# Antibody variants against a bacterial cysteine-rich CPCC domain-containing protein

The target is a bacterial cysteine-rich CPCC domain-containing protein: MIRRILQWLGIRKEFGWYQPEDPTPREQCPCCDYISLAERNRYLICPICFWEDEGQDLHAPDEYSGPNHMSLREGRENFLAFGACSRDMLEHVLLPEDRGDYRYIKRSLDSQCEDEKNR

The starting antibody Fv, numbered sequentially along each chain, is: VH: EVQLVQSGAEVKKPGSSVKVSCKASGGSFRDSKISWVRQAPGQGLEWMGVIVVYDGVTNYAQKFQGRVTITADESTSTAYMELSSLRSEDTAVYYCARTHLGSPFWALDYWGQGTLVTVSS VL: NFMLTQPHSVSESPGKTVTISCTRSSGRVGSLVAQWYQQRPGSAPTTVIYENNKRPSGVPDRFSGSIDSSSNSASLTISGLKTEDEADYYCQSLDIDTVTLVFGGGTKLTVL

Predicted structure:
Amino acid sequence: MIRRILQWLGIRKEFGWYQPEDPTPREQCPCCDYISLAERNRYLICPICFWEDEGQDLHAPDEYSGPNHMSLREGRENFLAFGACSRDMLEHVLLPEDRGDYRYIKRSLDSQCEDEKNR
Amino acid sequence: EVQLVQSGAEVKKPGSSVKVSCKASGGSFRDSKISWVRQAPGQGLEWMGVIVVYDGVTNYAQKFQGRVTITADESTSTAYMELSSLRSEDTAVYYCARTHLGSPFWALDYWGQGTLVTVSS
Amino acid sequence: NFMLTQPHSVSESPGKTVTISCTRSSGRVGSLVAQWYQQRPGSAPTTVIYENNKRPSGVPDRFSGSIDSSSNSASLTISGLKTEDEADYYCQSLDIDTVTLVFGGGTKLTVL
Repeated sequence: MIRRILQWLGIRKEFGWYQPEDPTPREQCPCCDYISLAERNRYLICPICFWEDEGQDLHAPDEYSGPNHMSLREGRENFLAFGACSRDMLEHVLLPEDRGDYRYIKRSLDSQCEDEKNR
Repeated sequence: EVQLVQSGAEVKKPGSSVKVSCKASGGSFRDSKISWVRQAPGQGLEWMGVIVVYDGVTNYAQKFQGRVTITADESTSTAYMELSSLRSEDTAVYYCARTHLGSPFWALDYWGQGTLVTVSS
Repeated sequence: NFMLTQPHSVSESPGKTVTISCTRSSGRVGSLVAQWYQQRPGSAPTTVIYENNKRPSGVPDRFSGSIDSSSNSASLTISGLKTEDEADYYCQSLDIDTVTLVFGGGTKLTVL
């Protein structure tokens, strides 16, 4: 009784439950580097590149991603080459002119090698 | 060749819980997302939630948040849906249905036969 | 966050063609991807179209699907209607922002 009423009023979230109340992008997609995901590791699909976020990130770019049928390195290379994580997803992604509401923060897989040189 | 076989019909009282099982055969259970979809008498299909079997990640429809728990047991290739605090409005046929892990648009490719849950006093 | 709207019922004669519409209430133009399920009375649903226009193995080629991006809608077309096609038909799409599955309200097809 009281628990449902409190949830209805928005006073108390269900403890231990995921509640995606705000879909606003605030997390960076590991494939395309756009801030395009509401959360990480929830199998959300990036609208920019169509990568399904099962949790992989730049620290392990060569591990195979089952939902995406490739490694993150491959997905990142594909996005740079033709604008989607795979060619099959190309017709589903946001066109570059429609990406204006999304912030982009470029990252590089090769930054570790440059850090060694600059020491 | 993937087959989903569900547990039998149940009659429950209001306020109780029900746990329906869905046993998969003929494929890779680990490479599956299992959705639960219900259908009240004479009504349409209503998605309740999903589990990604590989790592146990779940997502639930907002309507069922707080009342539904979906789990999977890889050792028996069985998914479960538990619905608590049952009301008469929860009387429905409950289906499990599969999406292959690599399906980009989460199409449901195999369906269980359905489990009737009747909630009555 | 969106709804899928289908007509409540459609009817047509054997041998003719019927089209069942599915209109999404909101969403980016060109982003709709629809699945279609057939449910005969007393039976579980089965998949007849996935990813807009693809047929699972065993589904006759008289079932076809299409998208109209300008109207944010999908269509299931059944040509050469048979009495066995009499069923309820549901469209479904994925909300990619929340990864939730949305079903349309269903359409009862009567073959007269």

All structures and outcomes here are computed predictions, not measurements, and real binding may differ.

## 1. Heavy-chain F105->M

Heavy-chain F105, in CDR-H3, nestles against target F50, M89 and H92. Replacing it with methionine brings a large predicted loss, so the starting sequence remains the working design. The mutant cannot be placed reliably on the target. Methionine is also hydrophobic, but its flexible chain probably substitutes poorly for a flat ring beside aromatic neighbors.

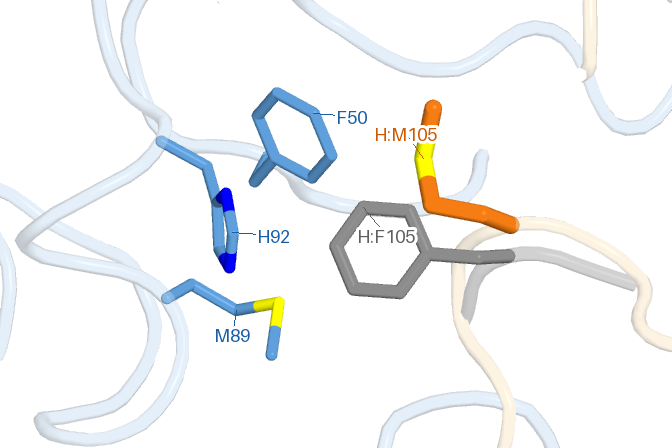
Heavy-chain F105->M overlaid on the earlier pose, with the old side chain gray, the new one orange, and target F50, M89 and H92 blue. Dashes in these pictures mark polar contacts in a single prediction; the text follows the consensus of the predictions, so the two can differ.

## 2. Heavy-chain V57->A and light-chain I96->V

Both mutations shorten a side chain: heavy-chain V57 (CDR-H2) lies against target R42 and Y43, and light-chain I96 (CDR-L3) against target I45 and F50. The pair ranks far worse than the working design. No dependable complex emerges. Reduced hydrophobic packing is a plausible cause, though neither mutation can be blamed alone.

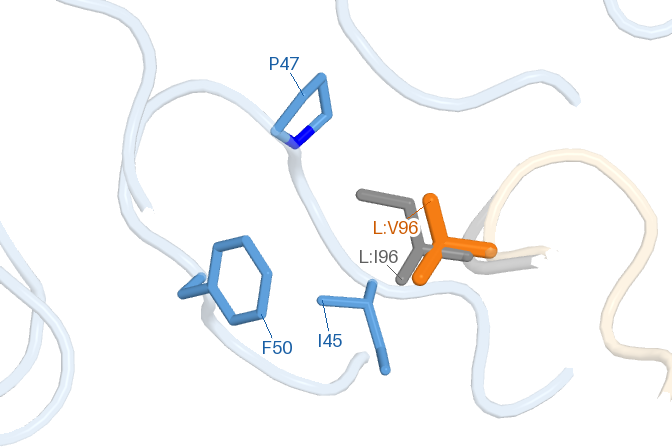
Light-chain I96->V overlaid on the earlier pose, with target I45, P47 and F50.

## 3. Heavy-chain V52->T and S103->N

Heavy-chain V52, in CDR-H2, rests on target Y43, while heavy-chain S103, in CDR-H3, only grazes target E52. This design scores far below the working design, and its binding mode is uncertain. Threonine keeps valine's shape but may bring an unwelcome hydroxyl to the ring; the larger asparagine could also contribute.

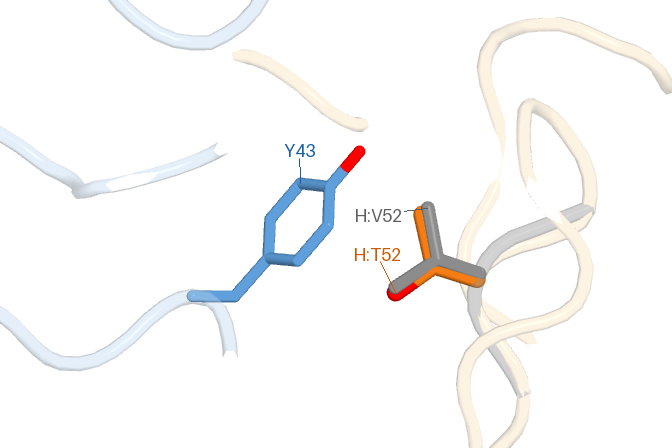
Heavy-chain V52->T overlaid on the earlier pose, with target Y43.

## 4. Heavy-chain V57->A and S103->T

Alanine again replaces heavy-chain V57 against target R42 and Y43, now with threonine at heavy-chain 103, on the fringe of target E52. The combination is expected to reduce affinity sharply. Its contacts cannot be assigned with confidence. Both designs containing V57->A fare badly, which casts suspicion on that mutation without isolating it.

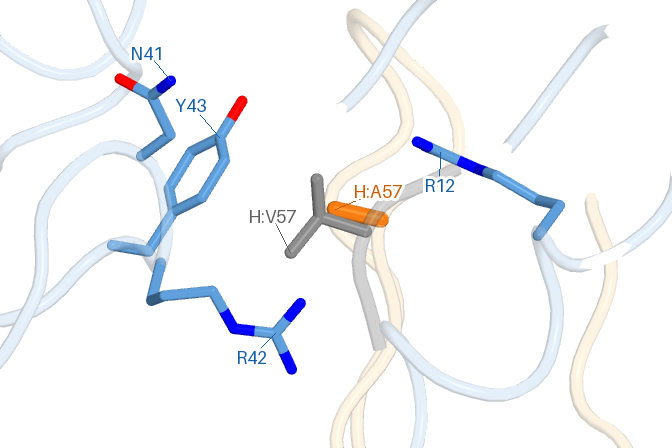
Heavy-chain V57->A with target R12, N41, R42 and Y43.

## 5. Heavy-chain V52->L

Here heavy-chain V52, the neighbor of target Y43, changes alone to the longer leucine. A large predicted loss follows, with no trustworthy placement of the antibody. Since both side chains are hydrophobic, the site probably depends on valine's compact shape.

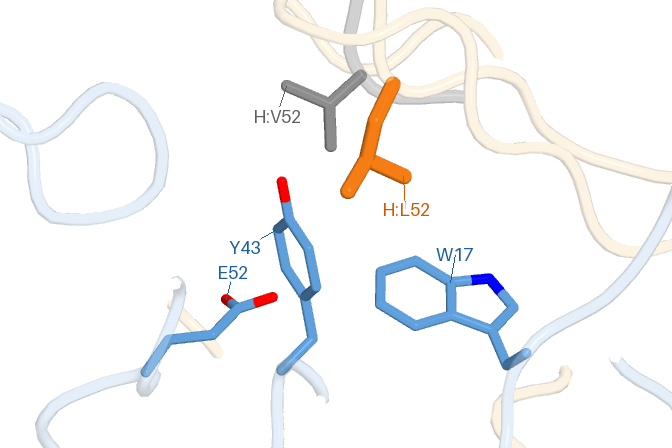
Heavy-chain V52->L with target W17, Y43 and E52.

## 6. Heavy-chain G102->M

Heavy-chain G102, in CDR-H3, hydrogen-bonds through its backbone to target H69. With methionine here, the design ranks far worse and has no well-defined complex. A side chain may crowd this close approach, or disfavor a backbone conformation that glycine adopts easily.

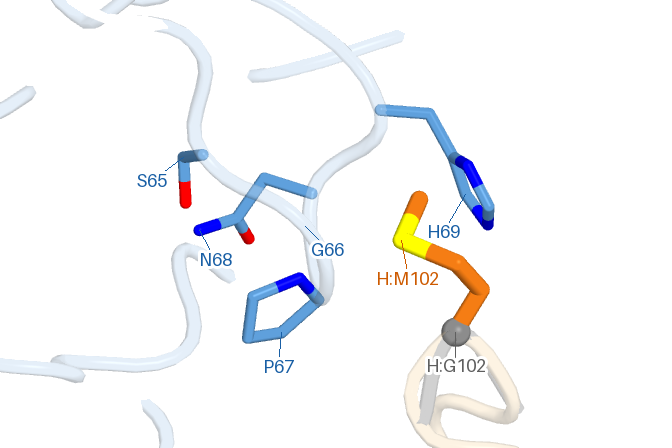
Heavy-chain G102->M overlaid on the earlier pose, with target S65, G66, P67, N68 and H69.

## 7. Light-chain I96->Y

Tyrosine replaces light-chain I96 at the hydrophobic patch formed by target I45 and F50. The design scores below the working design.

The tyrosine still touches both residues, but its surroundings change. Light-chain R28 loses its hydrogen bond to the target H92 backbone and its contact with target L94. Light-chain V29 now meets that leucine, and light-chain T98 meets target P20. The bulky ring may force adjustments that cost more than the new contacts return.

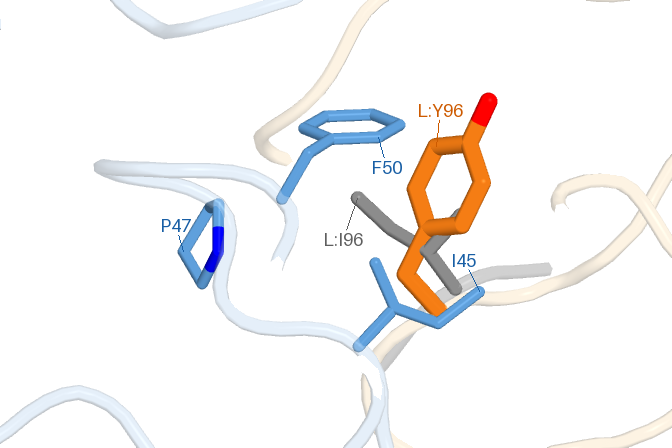
Light-chain I96->Y with target I45, P47 and F50.

## 8. Heavy-chain L101->I and F105->V

In CDR-H3, heavy-chain L101 covers target G66 and P67, and heavy-chain F105 contacts target F50, M89 and H92. Together the mutations are expected to reduce affinity greatly, and they leave the antibody's position unresolved. Removal of the aromatic ring is a likely cause, given design 1, although this pair does not separate the effects.

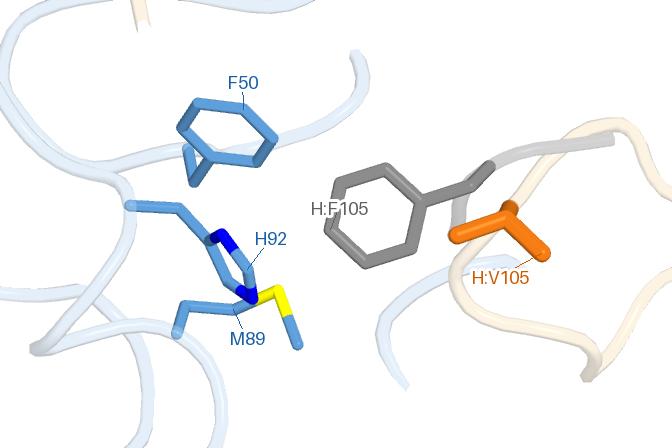
Heavy-chain F105->V overlaid on the earlier pose, with target F50, M89 and H92.

## 9. Heavy-chain V52->M and V57->I

Both heavy-chain valines touch target Y43, with V57 also reaching target R42, and both are enlarged here. The result ranks far worse, so the starting sequence is still the working design. No reliable contacts are available to inspect. Crowding around target Y43 would agree with design 5, but either mutation could be responsible.

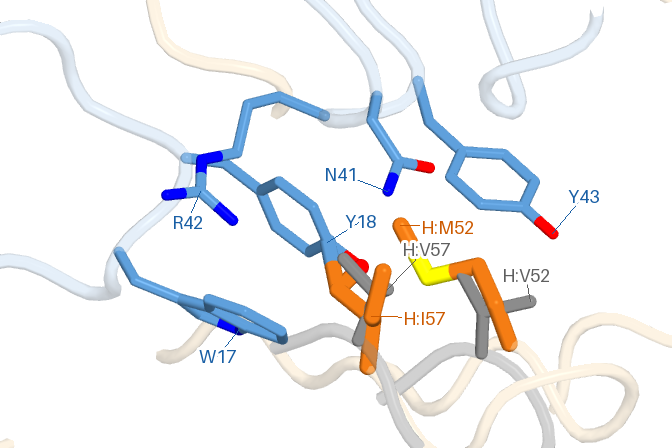
Heavy-chain V52->M and V57->I with target W17, Y18, N41, R42 and Y43.

## 10. Light-chain D97->T

Light-chain D97, in CDR-L3, makes only glancing contact with target L44. Exchanging it for neutral threonine gives a predicted gain, and this becomes the working design.

Threonine likewise just brushes target L44, but the antibody shifts. Light-chain S31 gains a hydrogen bond to target H92, while light-chain R28 releases target H92 and L94, and heavy-chain Q65 loses its bond to the target Y18 backbone. Removing a charge near a hydrophobic surface may allow better seating, though the local contacts do not establish this.

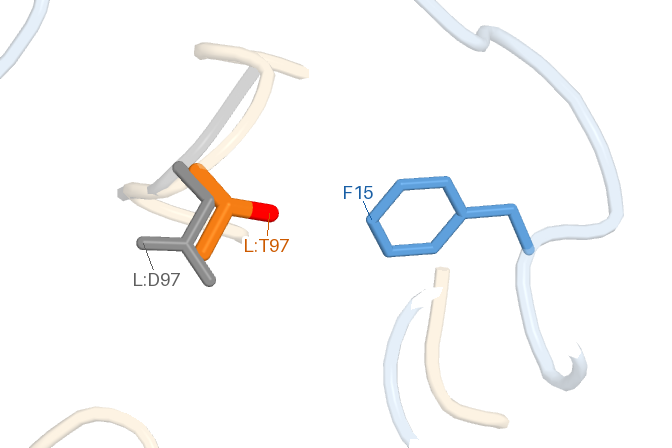
Light-chain D97->T with target F15, the previous antibody overlaid on the new pose.

## 11. Light-chain I96->L

In the new working design, light-chain I96 touches target P47 as well as I45 and F50. Its isomer leucine is expected to reduce affinity and is not kept. Leucine retains target I45 and F50 but loses P47. Moving the branch point away from the beta carbon may give a shape less suited to this loop or patch.

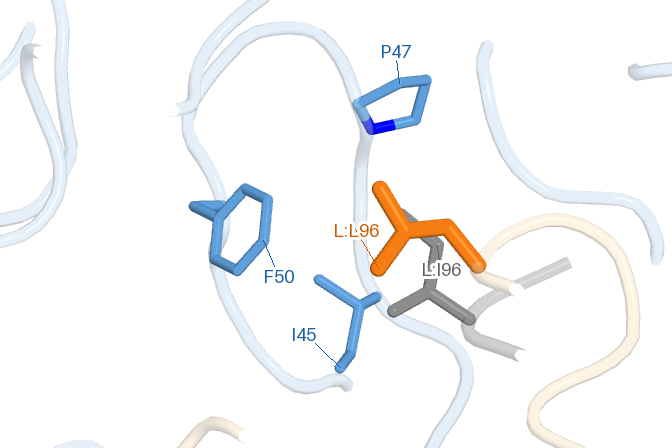
Light-chain I96->L with target I45, P47 and F50.

## 12. Light-chain I96->T

The same light-chain isoleucine, against target I45, P47 and F50, now becomes the smaller, polar threonine. This ranks about level with the working design, which keeps isoleucine. Threonine touches target I45 and F50 but misses P47, just as leucine does, so that missing contact cannot alone explain design 11. Beta branching, which threonine shares with isoleucine, may matter more.

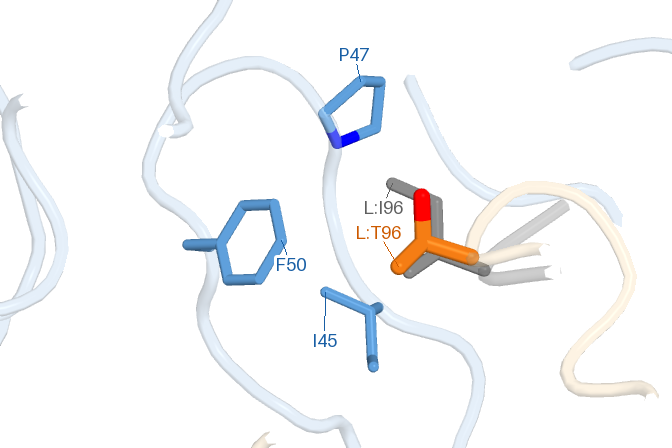
Light-chain I96->T with target I45, P47 and F50.

## 13. Heavy-chain P104->E

Heavy-chain P104, in CDR-H3, leans on target M89. The glutamate variant scores far below the working design and yields no convincing bound arrangement. The mutation both removes proline's backbone constraint and puts a charge beside a hydrophobic residue; either could unsettle the loop.

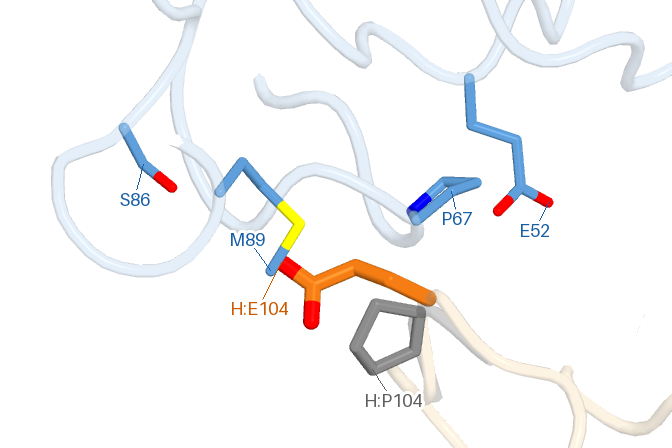
Heavy-chain P104->E overlaid on the earlier pose, with target E52, P67, S86 and M89.

## 14. Light-chain T100->V

Light-chain T100, in CDR-L3, has no persistent contact with the target, and valine swaps its hydroxyl for a methyl group. The mutation is expected to enhance affinity and joins D97->T in the working design. Valine makes no lasting contact either, although the antibody shifts again. The contacts do not explain the gain; an indirect effect on loop shape is possible.

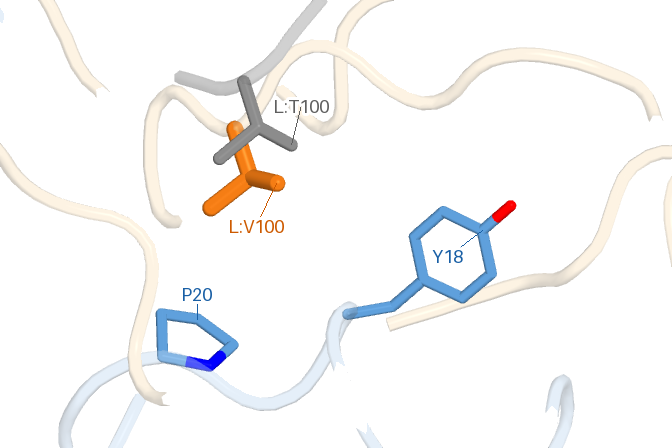
Light-chain T100->V with target Y18 and P20.

## 15. Heavy-chain L101->I and light-chain P56->H

Heavy-chain L101 sits against target G66 and P67, whereas light-chain P56, in CDR-L2, has no regular partner on the target. This design ranks better than the working design, and both mutations are carried forward.

The antibody repositions, with heavy-chain I101 keeping target P67 but leaving G66, and light-chain H56 forming no consistent contact. These contacts offer no clear explanation, and neither mutation can take sole credit. The tolerance of isoleucine here does support F105->V as the likelier problem in design 8.

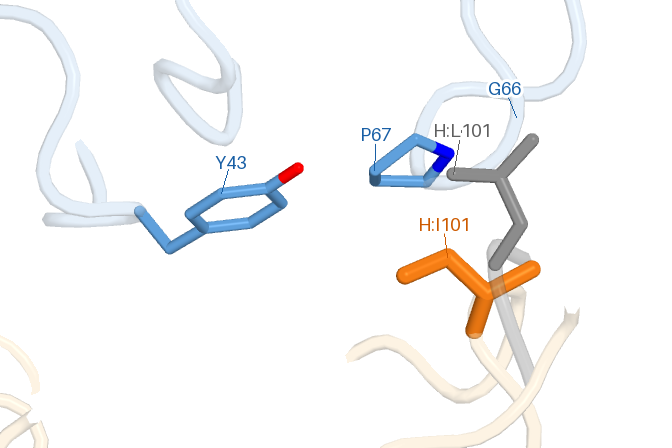
Heavy-chain L101->I with target Y43, G66 and P67.

## The final design

The best design overall is design 15, which combines heavy-chain L101->I with light-chain P56->H, D97->T and T100->V. It ranks far better than the start, and its interface is predicted with confidence.

Its sequence is: VH: EVQLVQSGAEVKKPGSSVKVSCKASGGSFRDSKISWVRQAPGQGLEWMGVIVVYDGVTNYAQKFQGRVTITADESTSTAYMELSSLRSEDTAVYYCARTHIGSPFWALDYWGQGTLVTVSS VL: NFMLTQPHSVSESPGKTVTISCTRSSGRVGSLVAQWYQQRPGSAPTTVIYENNKRHSGVPDRFSGSIDSSSNSASLTISGLKTEDEADYYCQSLDITTVVLVFGGGTKLTVL

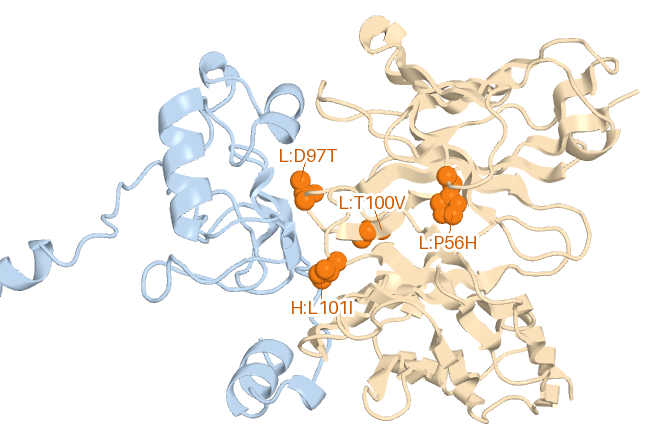
The whole final complex, with the target pale blue, the antibody pale orange and side chains that differ from the start as orange spheres.

## What this target wants from a binder

The predictions favor an aromatic ring at heavy-chain 105 against target F50, M89 and H92. In the same loop, they favor proline at 104 against target M89 and glycine at 102 bonding to target H69, with a branched hydrophobic residue at 101 over target P67.

Around target Y43, compact valines are preferred at heavy-chain 52 and 57, accompanied by heavy-chain D55 and W106. The polar contacts of the final model are untested by mutation. Heavy-chain K33 forms a salt bridge with target E52, and hydrogen bonds link heavy-chain W106 to target E52, D55 to target Y43, T58 and N59 to target R42, and Q62 to target Q19.

On the light chain, S31 bonds to target H92 and V99 rests on target L44. Position 96 does best with isoleucine or threonine against target I45 and F50, while threonine at 97 and valine at 100 are favored despite little direct contact.

The predictions argue against removing the ring at heavy-chain 105, adding bulk at heavy-chain 52 or 102, putting glutamate at heavy-chain 104, or using leucine or tyrosine at light-chain 96. They favor preserving the closely fitted core and making modest changes around its edge.